Researcher: The surface this antibody Fv covers on its target, a DUF2812 domain-containing protein, spans two helical stretches and nearby loops and strands, with many acidic side chains among hydrophobic ones.

The target sequence is: MNDIVFTLEFDDIYSNDRANKYLQKGWKLLHVGTKLVNSDEPADYETSYVVGANAEQYAEYQKEQEKIKSVEQDIEDWFDNN

The starting Fv is: VH: QVQLVQSGAEVKKPGASVKVSCKASGYTFDIFTIHWVRQAPGQGLEWMGYIVVFLGTTKYNEKFKGKATMTSDTSASTAYMELSSLRSDDTAVYYCARISLRNYTVIAYWGQGTTVTVSS VL: DIVMTQSPSTLSASVGDRVTITCKASQSISKRLAWYQQKPGKAPKLLISDASTLQSGVPSRFSGSGSGTEFTLTISSLQPDDFATYFCQQYNSLPLTFGQGTKLEIK

A model of the two together, with the target as the first chain:
């Protein structure tokens, strides 16, 4: 049975590419649609993708997010000191 | 620390090709995308396209379809851009760049640039 | 393609001056706009994302504003290090497009 415990939605210019990254890691495609992302004139629409993770995939995602935070902090510390 | 280090300057004759490399160091190369941007002498910036380094999939600015070919080698942490059938108006600095690690939409980190000069 | 038009093309100013650079988009880009600084022989440096969010390490004298089609970059008190070329760039739609640049020169 499908044990989805976490979802991500992508609705920017990289939405398809972001979704494909997680699909290749075995996440499930839950939704593809058209979403209003800017109601200004003219109205701006993007393809929206929702992907879902099981518990193991979510744990891997959390580890990745912590690594990204650490790398970004090191970059910001470098710029602050120079 | 995150760096994009590009290959050195190239001087080419019209009709030749050139392959510019962009090596990532200091973290996992396969996080997301590498963009390519060019700047002709004394001119502005022009987006050429991007490659999703994990997947090898590409999106090109229509202007550069048939001129530019973007590839990646994840085992070498390197992205490549090949320019074919070079002309004098392909003379430019070619940058590789990547998006912010916190904001996956904005280009934030740039390589040092590779000067390609096309002259007879 | 979304055309980004900057004004002025060249701006002469003195240390201590307040300067404003304008960027217009040919259609709405919401707040999906970045500002870059570029010095001769160097790659562009990101200053501002999302129209108004200052990047880490960028001096607070830089600020950005705008939404939709009109955006501004303001430097409240020019320093010698600020003489450079400035570009806006939209990331609302592919292809990504840059403004033509504004060269900020010492008077």
């Amino acid at each position: 049975m499908n044990d989805i415990v976490f979802t991500l939605e992508f609705d920017d210019i990289y939405s398809n590419d972001r979704a494909n990254k997680y699909l290749q890691k075995g996440w499930k495609l839950l939704h593809v649609g058209t979403k209003l992302v800017n109601s200004d004139e003219p109205a701006d629409y993007e393809t929206s993708y929702v992907v879902g993770a099981n518990a193991e995939q979510y744990a891997e995602y959390q580890k990745e997010q912590e690594k990204i935070k650490s790398v970004e902090q090191d970059i910001e510390d470098w710029f602050d000191n120079n | 620390q995150v760096q994009l280090v590009q290959s050195g300057a190239e001087v080419k004759k019209p009709g030749a090709s050139v392959k510019v490399s962009c090596k990532a160091s200091g973290y996992t190369f396969d996080i997301f995308t590498i963009h390519w941007v060019r700047q002709a002498p004394g001119q502005g910036l022009e987006w050429m396209g991007y490659i999703v380094v994990f997947l090898g999939t590409t999106k090109y600015n229509e202007k550069f379809k048939g001129k530019a070919t973007m590839t990646s080698d994840t085992s070498a942490s390197t992205a490549y851009m090949e320019l074919s059938s070079l002309r004098s108006d392909d003379t430019a600095v070619y940058y590789c760049a990547r998006i912010s690690l916190r904001n996956y939409t904005v280009i934030a980190y740039w390589g040092q640039g590779t000067t390609v000069t096309v002259s007879s | 393609d979304i055309v980004m038009t900057q004004s002025p093309s060249t701006l002469s100013a003195s240390v201590g001056d307040r300067v404003t650079i304008t960027c217009k988009a040919s259609q709405s880009i919401s707040k999906r706009l970045a500002w870059y600084q570029q010095k001769p022989g160097k790659a562009p440096k990101l200053l501002i994302s999302d129209a108004s969010t200052l990047q880490s390490g960028v001096p607070s004298r830089f600020s950005g504003s705008g939404s939709g089609t009109e955006f501004t970059l303001t430097i409240s008190s020019l320093q010698p290090d600020d003489f450079a070329t400035y570009f806006c760039q939209q990331y609302n739609s592919l292809p990504l497009t840059f403004g033509q640049g504004t060269k900020l020169e010492i008077k």

How should I read the comparisons?

Modeller: All structures and binding changes here are computational predictions rather than observations. H: and L: mark the antibody's heavy and light chains, target residues have no prefix, and numbering runs sequentially along each chain. Each step is compared with the working design, the best so far.

Researcher: What does H:L101R/H:R102H do in CDR-H3?

Modeller: It is predicted to destabilize the complex greatly. H:Leu101 lies against Ile68, Val71 and Glu72, with a backbone hydrogen bond to Glu72, while H:Arg102 forms a salt bridge with Glu76. The variant has no reliable pose, but it plausibly disturbs both the hydrophobic packing and the charge pairing.

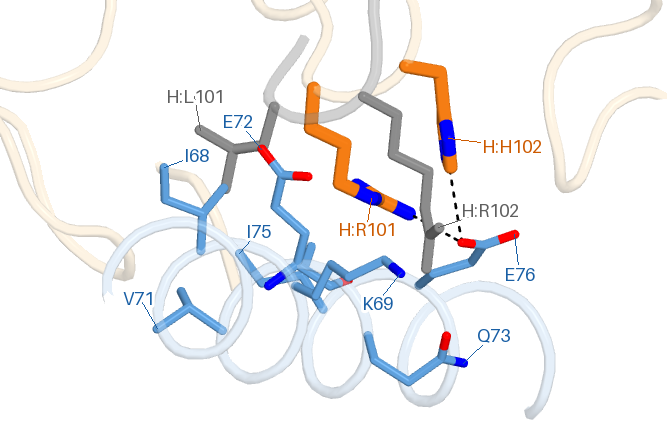
H:L101R/H:R102H near Ile68, Val71, Glu72 and Glu76, with old side chains gray, new ones orange and target residues blue. These views use one predicted model apiece and draw its polar contacts as dashes; the description keeps to bonds found in a majority of the models.

Researcher: And H:L55K/L:I29V?

Modeller: Predicted affinity falls sharply. H:Leu55 in CDR-H2 rests on Asn20 and Gln24, whereas L:Ile29 has no consistent target contact. Lysine may fit that helical surface poorly, though the new contacts are uncertain and the two mutations cannot be separated.

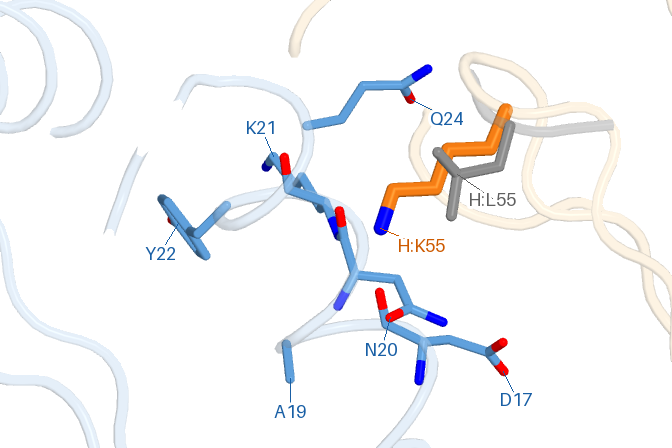
H:L55K laid onto the earlier design's pose, beside Asn20, Lys21 and Gln24.

Researcher: What about H:L101N/L:S56D?

Modeller: Predicted binding is much weaker, with no dependable placement of the antibody. Asparagine puts a polar group where leucine meets Ile68 and Val71. L:Ser56 sits against Glu76, so aspartate there could add charge repulsion.

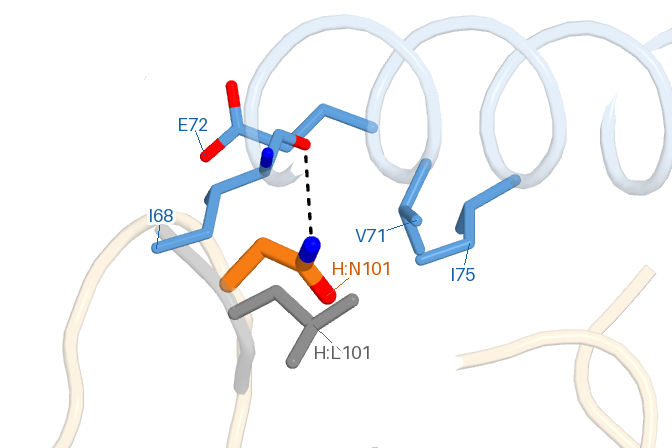
H:L101N with Ile68, Val71 and Glu72.

Researcher: How does H:Y27F/H:T57I fare?

Modeller: Predicted affinity falls, so the start remains the working design. H:Tyr27 contacts Val71, and H:Thr57 only grazes Asp17. Both mutations remove a hydroxyl, but the old contacts do not explain the loss, and the new ones are unresolved.

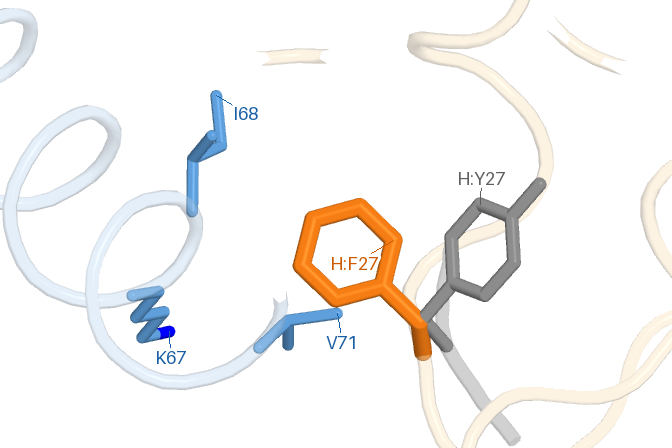
H:Y27F beside Lys67, Ile68 and Val71.

Researcher: What happens with H:K59R/L:S28Y?

Modeller: This pair is predicted to stabilize the complex and enters the working design. In CDR-L1, L:Ser28 only brushes Asn38, Glu41 and Pro42, whereas tyrosine packs against Pro42, a favorable pairing of rings. H:Lys59's salt bridge to Asp17 disappears, and arginine finds no lasting partner. Elsewhere, H:Asp30 gains a salt bridge to Lys21 but approaches the like-charged Glu64, and L:Ser30 leaves Asn38. Neither mutation can take sole credit.

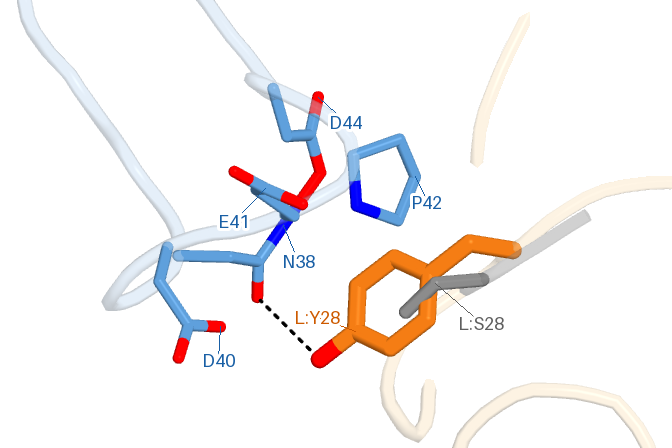
L:S28Y among Asn38, Glu41 and Pro42.

Researcher: From there, what does L:Y28S/L:Y91D give?

Modeller: Much weaker predicted binding. It removes the ring on Pro42 and puts a charge in CDR-L3, where L:Tyr91 lightly touches Ile13. Without a trustworthy pose, the loss can be assigned only to this combination in this background.

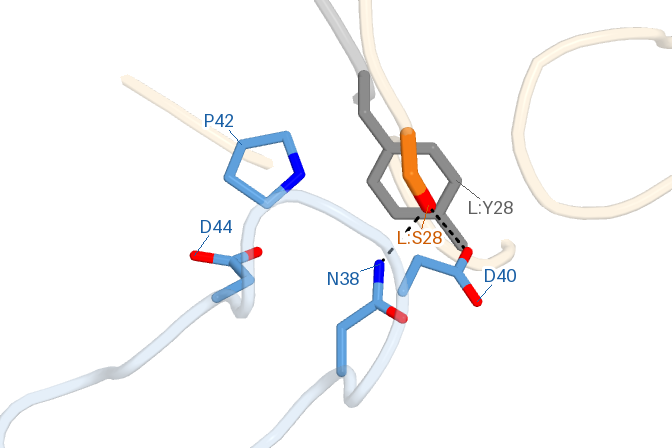
L:Y28S near Asn38, Asp40 and Pro42.

Researcher: And H:F32R/H:T105P?

Modeller: Predicted affinity drops steeply. H:Phe32 nestles against Tyr14, Asp17 and Arg18, while H:Thr105 contacts Asp12 and Tyr14 and makes a backbone hydrogen bond to Tyr14. The new arrangement is unclear, but arginine gives up an aromatic face, and proline restricts the backbone and removes its amide hydrogen. Either could disrupt the fit around Tyr14.

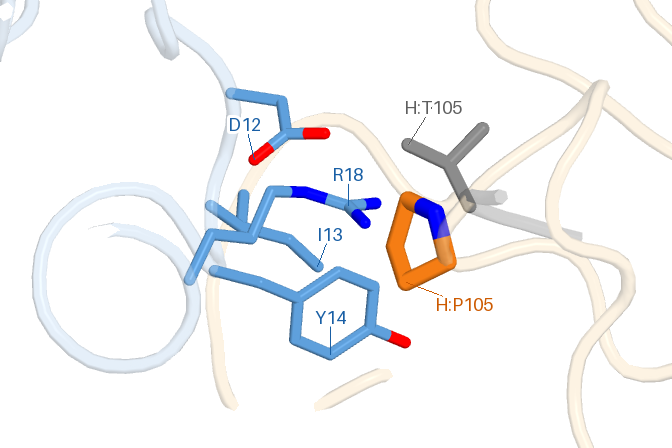
H:T105P overlaid on the earlier design's pose, near Asp12 and Tyr14.

Researcher: How about H:R102L/H:Y104P?

Modeller: It is predicted to destabilize the complex. H:Leu102 lies against Ile68 and Glu72 but cannot replace arginine's salt bridge to Glu76. H:Tyr104 has packing and a backbone hydrogen bond with Arg18, whereas proline only skims Tyr14 and Arg18. The bridge from H:Asp30 to Lys21 also goes. Gains elsewhere, including a hydrogen bond from L:Ser56 to Glu76, apparently do not compensate.

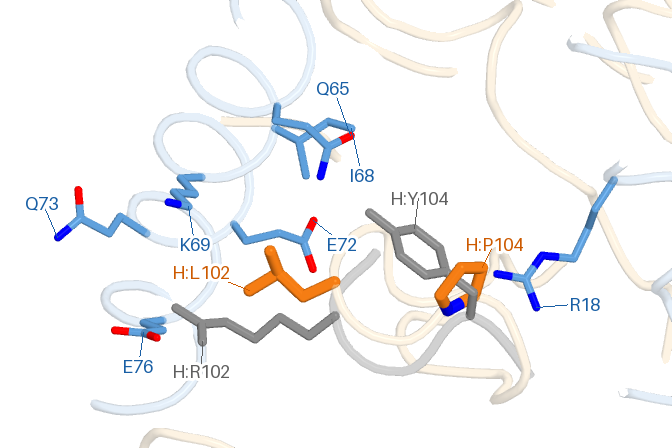
H:R102L/H:Y104P with Arg18, Ile68, Glu72 and Glu76.

Researcher: What comes of H:V52I/H:Y104F?

Modeller: A large fall in predicted affinity, although both mutations are conservative. H:Val52 sits against Asp17, where an extra carbon might crowd the site, and phenylalanine removes the hydroxyl from the residue on Arg18. No reliable structure distinguishes these possibilities.

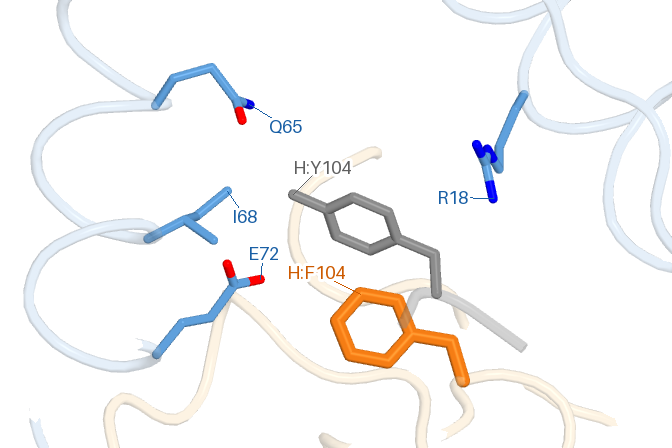
H:Y104F near Arg18, Gln65 and Ile68.

Researcher: What is the effect of H:Y27R/H:Y109D?

Modeller: It is predicted to destabilize the complex severely, leaving its geometry uncertain. In the working design, H:Tyr27 covers Lys67 and Val71, and H:Tyr109 covers Ile75 and Phe79. Charged replacements probably suit this largely hydrophobic helix face poorly.

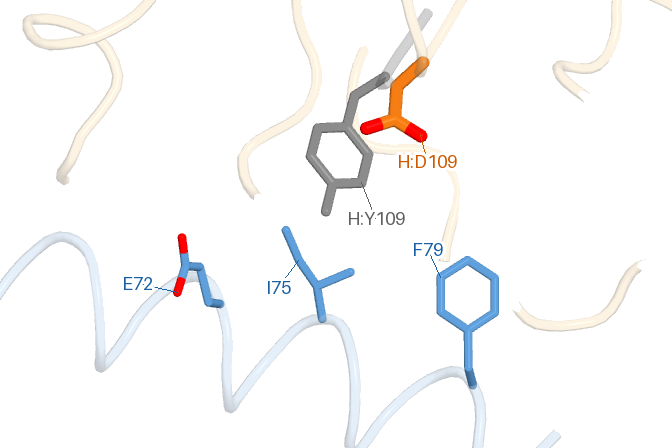
H:Y109D beside Glu72, Ile75 and Phe79.

Researcher: And H:F32R/H:R102L together?

Modeller: Predicted binding is far weaker, and the working design stays unchanged. The pair removes the ring against Tyr14 and the charge that pairs with Glu76. Both variants containing H:F32R lack a credible pose, which casts suspicion on that mutation without isolating it.

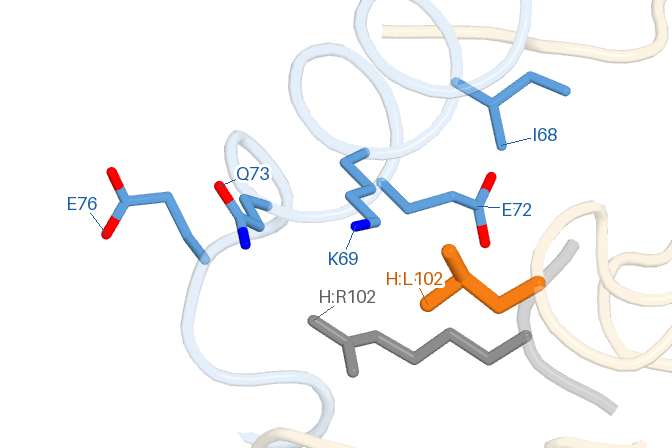
H:R102L near Ile68, Glu72 and Glu76.

Researcher: What does H:L101Y/L:Y28S do?

Modeller: Predicted affinity rises, and this becomes the working design. H:Tyr101 keeps leucine's contacts with Ile68 and Glu72 and adds Lys69, perhaps because its ring spans more of the helix. The restored L:Ser28 trades packing on Pro42 for a hydrogen bond to Asn38. H:Ile31 now meets Ile68 and H:Phe32 meets Glu72, while H:Tyr27 leaves Val71 and H:Asp30 parts from Lys21 and Glu64. The gain may reflect this whole rearrangement.

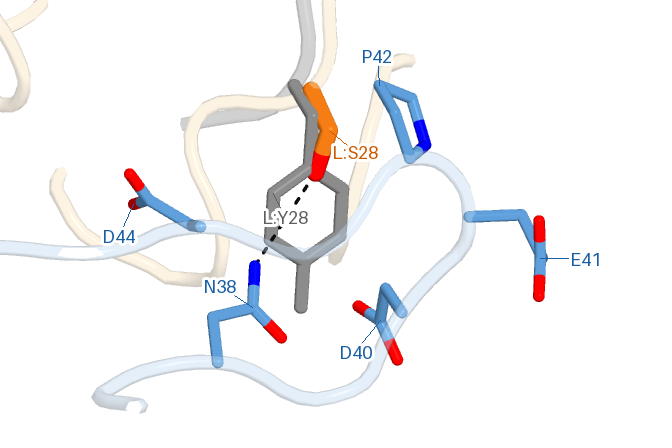
L:Y28S with Asn38, Asp40 and Pro42.

Researcher: How does H:L55H/L:S30L compare?

Modeller: Its predicted binding is much weaker. H:His55 hydrogen-bonds to Gln24 but loses leucine's contact with Asn20, and L:Leu30 loses serine's contact with Asn38. H:Phe54 also comes away from Gln24 and Lys25, and H:Tyr109 from Ile75. The lost packing seems to outweigh the added hydrogen bonds, including one from the H:Tyr104 backbone to Arg18.

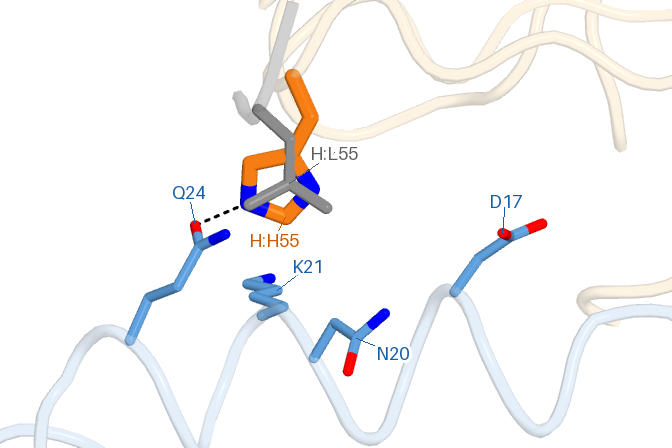
H:L55H beside Asn20 and Gln24.

Researcher: What about H:L55I/H:Y101F?

Modeller: Predicted affinity falls. H:Ile55 retains Gln24 but misses Asn20, while H:Phe101 touches the same residues as tyrosine. That suggests leucine's shape matters at H:55, although the missing tyrosine hydroxyl could contribute too.

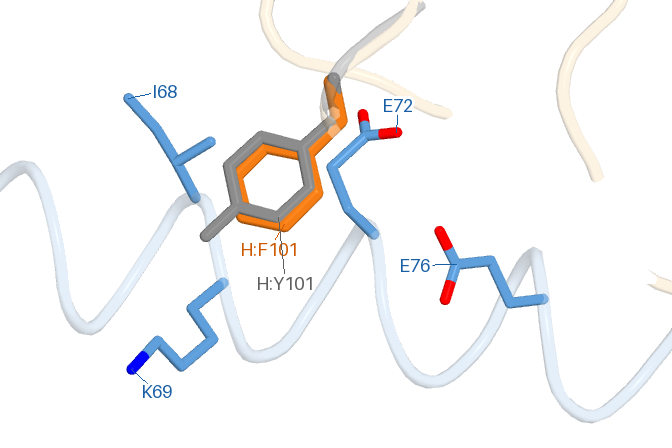
H:Y101F with Ile68, Lys69 and Glu72.

Researcher: And L:R32Y/L:Y91D?

Modeller: Predicted binding is stronger, and both mutations join the working design. The contacts do not explain why. L:Arg32 only grazes Val37 and Glu46, and its tyrosine replacement has no persistent contact. L:91 brushes Ile13 before and after, and H:His35 loses its hydrogen bond to Tyr14. L:Y91D also appears in an earlier losing pair, so a pair's result is no verdict on each member.

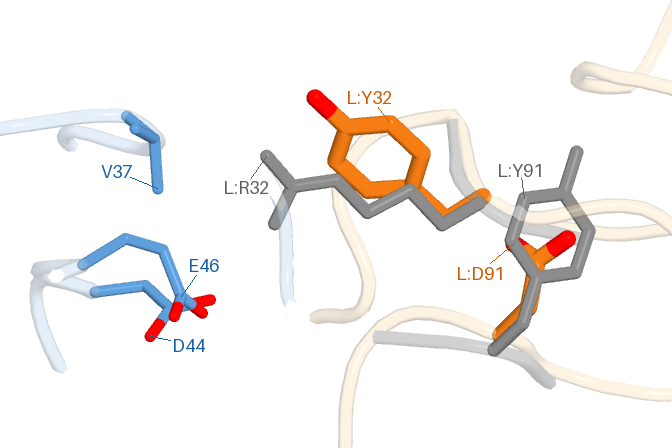
L:R32Y/L:Y91D near Val37, Asp44 and Glu46.

Researcher: What happens with H:V52S/L:S28H?

Modeller: The pair is predicted to destabilize the complex substantially. H:Val52 rests on Asp17, and L:Ser28 now hydrogen-bonds to Asn38 and Asp40. Serine offers less packing surface than valine, and histidine may not reproduce those hydrogen bonds, but the variant cannot be placed with confidence.

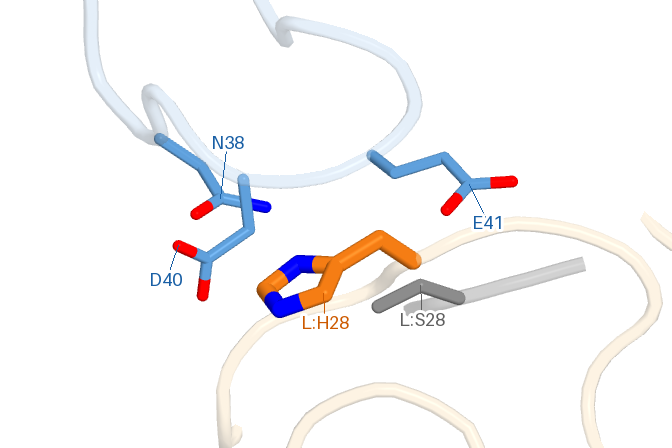
L:S28H beside Asn38, Asp40 and Glu41.

Researcher: How does H:L55V/L:L94F fare?

Modeller: Predicted affinity falls a long way, and no clear pose emerges. Valine may be too short to span Asn20 and Gln24 as H:Leu55 does, while phenylalanine may crowd the spot where L:Leu94 meets Ile13.

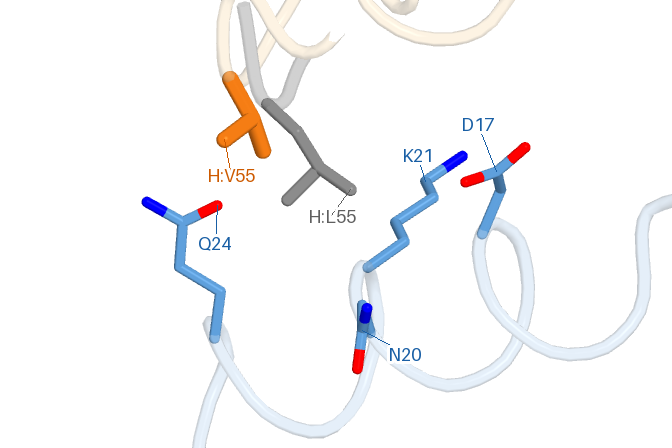
H:L55V placed on the earlier design's pose, near Asn20 and Gln24.

Researcher: And H:L55S/L:L94I?

Modeller: Predicted binding is far weaker here too. Serine removes most of the side chain facing Asn20 and Gln24, and isoleucine moves the branch point of the one on Ile13. Poorer packing is a reasonable inference, though the new contacts are unknown.

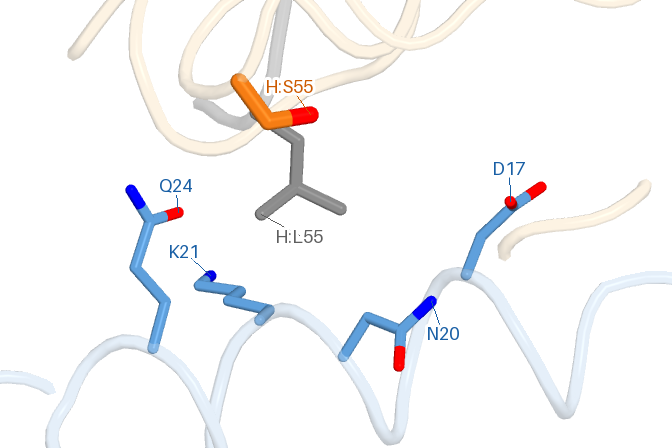
H:L55S superimposed on the earlier design's pose, beside Asn20 and Gln24.

Researcher: Which design ranks highest overall?

Modeller: The one carrying H:K59R/H:L101Y/L:R32Y/L:Y91D, with L:Ser28 as at the start. Its predicted binding is much stronger than the starting design's, and its interface is modelled with moderate confidence.

Its sequence is: VH: QVQLVQSGAEVKKPGASVKVSCKASGYTFDIFTIHWVRQAPGQGLEWMGYIVVFLGTTRYNEKFKGKATMTSDTSASTAYMELSSLRSDDTAVYYCARISYRNYTVIAYWGQGTTVTVSS VL: DIVMTQSPSTLSASVGDRVTITCKASQSISKYLAWYQQKPGKAPKLLISDASTLQSGVPSRFSGSGSGTEFTLTISSLQPDDFATYFCQQDNSLPLTFGQGTKLEIK

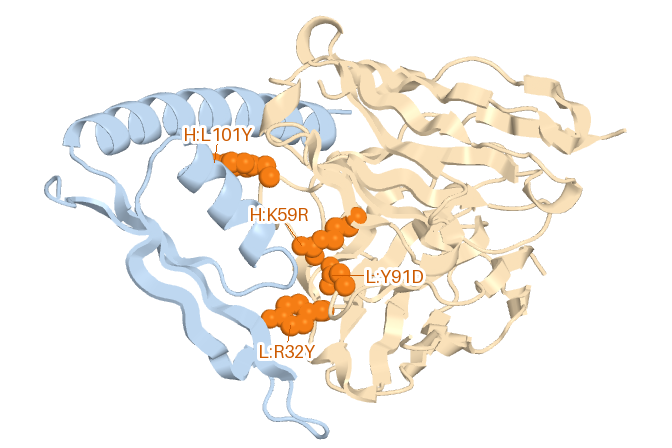
The whole final complex, with the target pale blue, the binder pale orange and side chains that differ from the start as orange spheres.

Researcher: What does this target want from a binder?

Modeller: Along the helix from Ile68 to Phe79, the predictions favor aromatic packing alongside positive charge: H:Tyr101 on Ile68, Lys69 and Glu72, H:Tyr109 on Ile75 and Phe79, and salt bridges from H:Arg98 to Glu72 and H:Arg102 to Glu76.

From Asp12 to Lys25, they favor closely fitting, uncharged side chains. H:His35, H:Tyr50 and H:Thr105 surround Tyr14, H:Val52 meets Asp17, H:Tyr104 meets Arg18, and L:Leu94 covers Ile13. H:Phe54 and H:Leu55 share Gln24, and every variant replacing that leucine ranks lower. At Asn38 and Asp40, the small, polar L:Ser28 supplies hydrogen bonds, although tyrosine there also features in an improved design.

The predictions argue against proline at H:104 or H:105, against charge in place of the packing residues at H:27, H:32, H:55, H:101 and H:109, and against giving up H:Arg102. Because every step pairs two mutations, these preferences are firmer for combinations than for any single residue.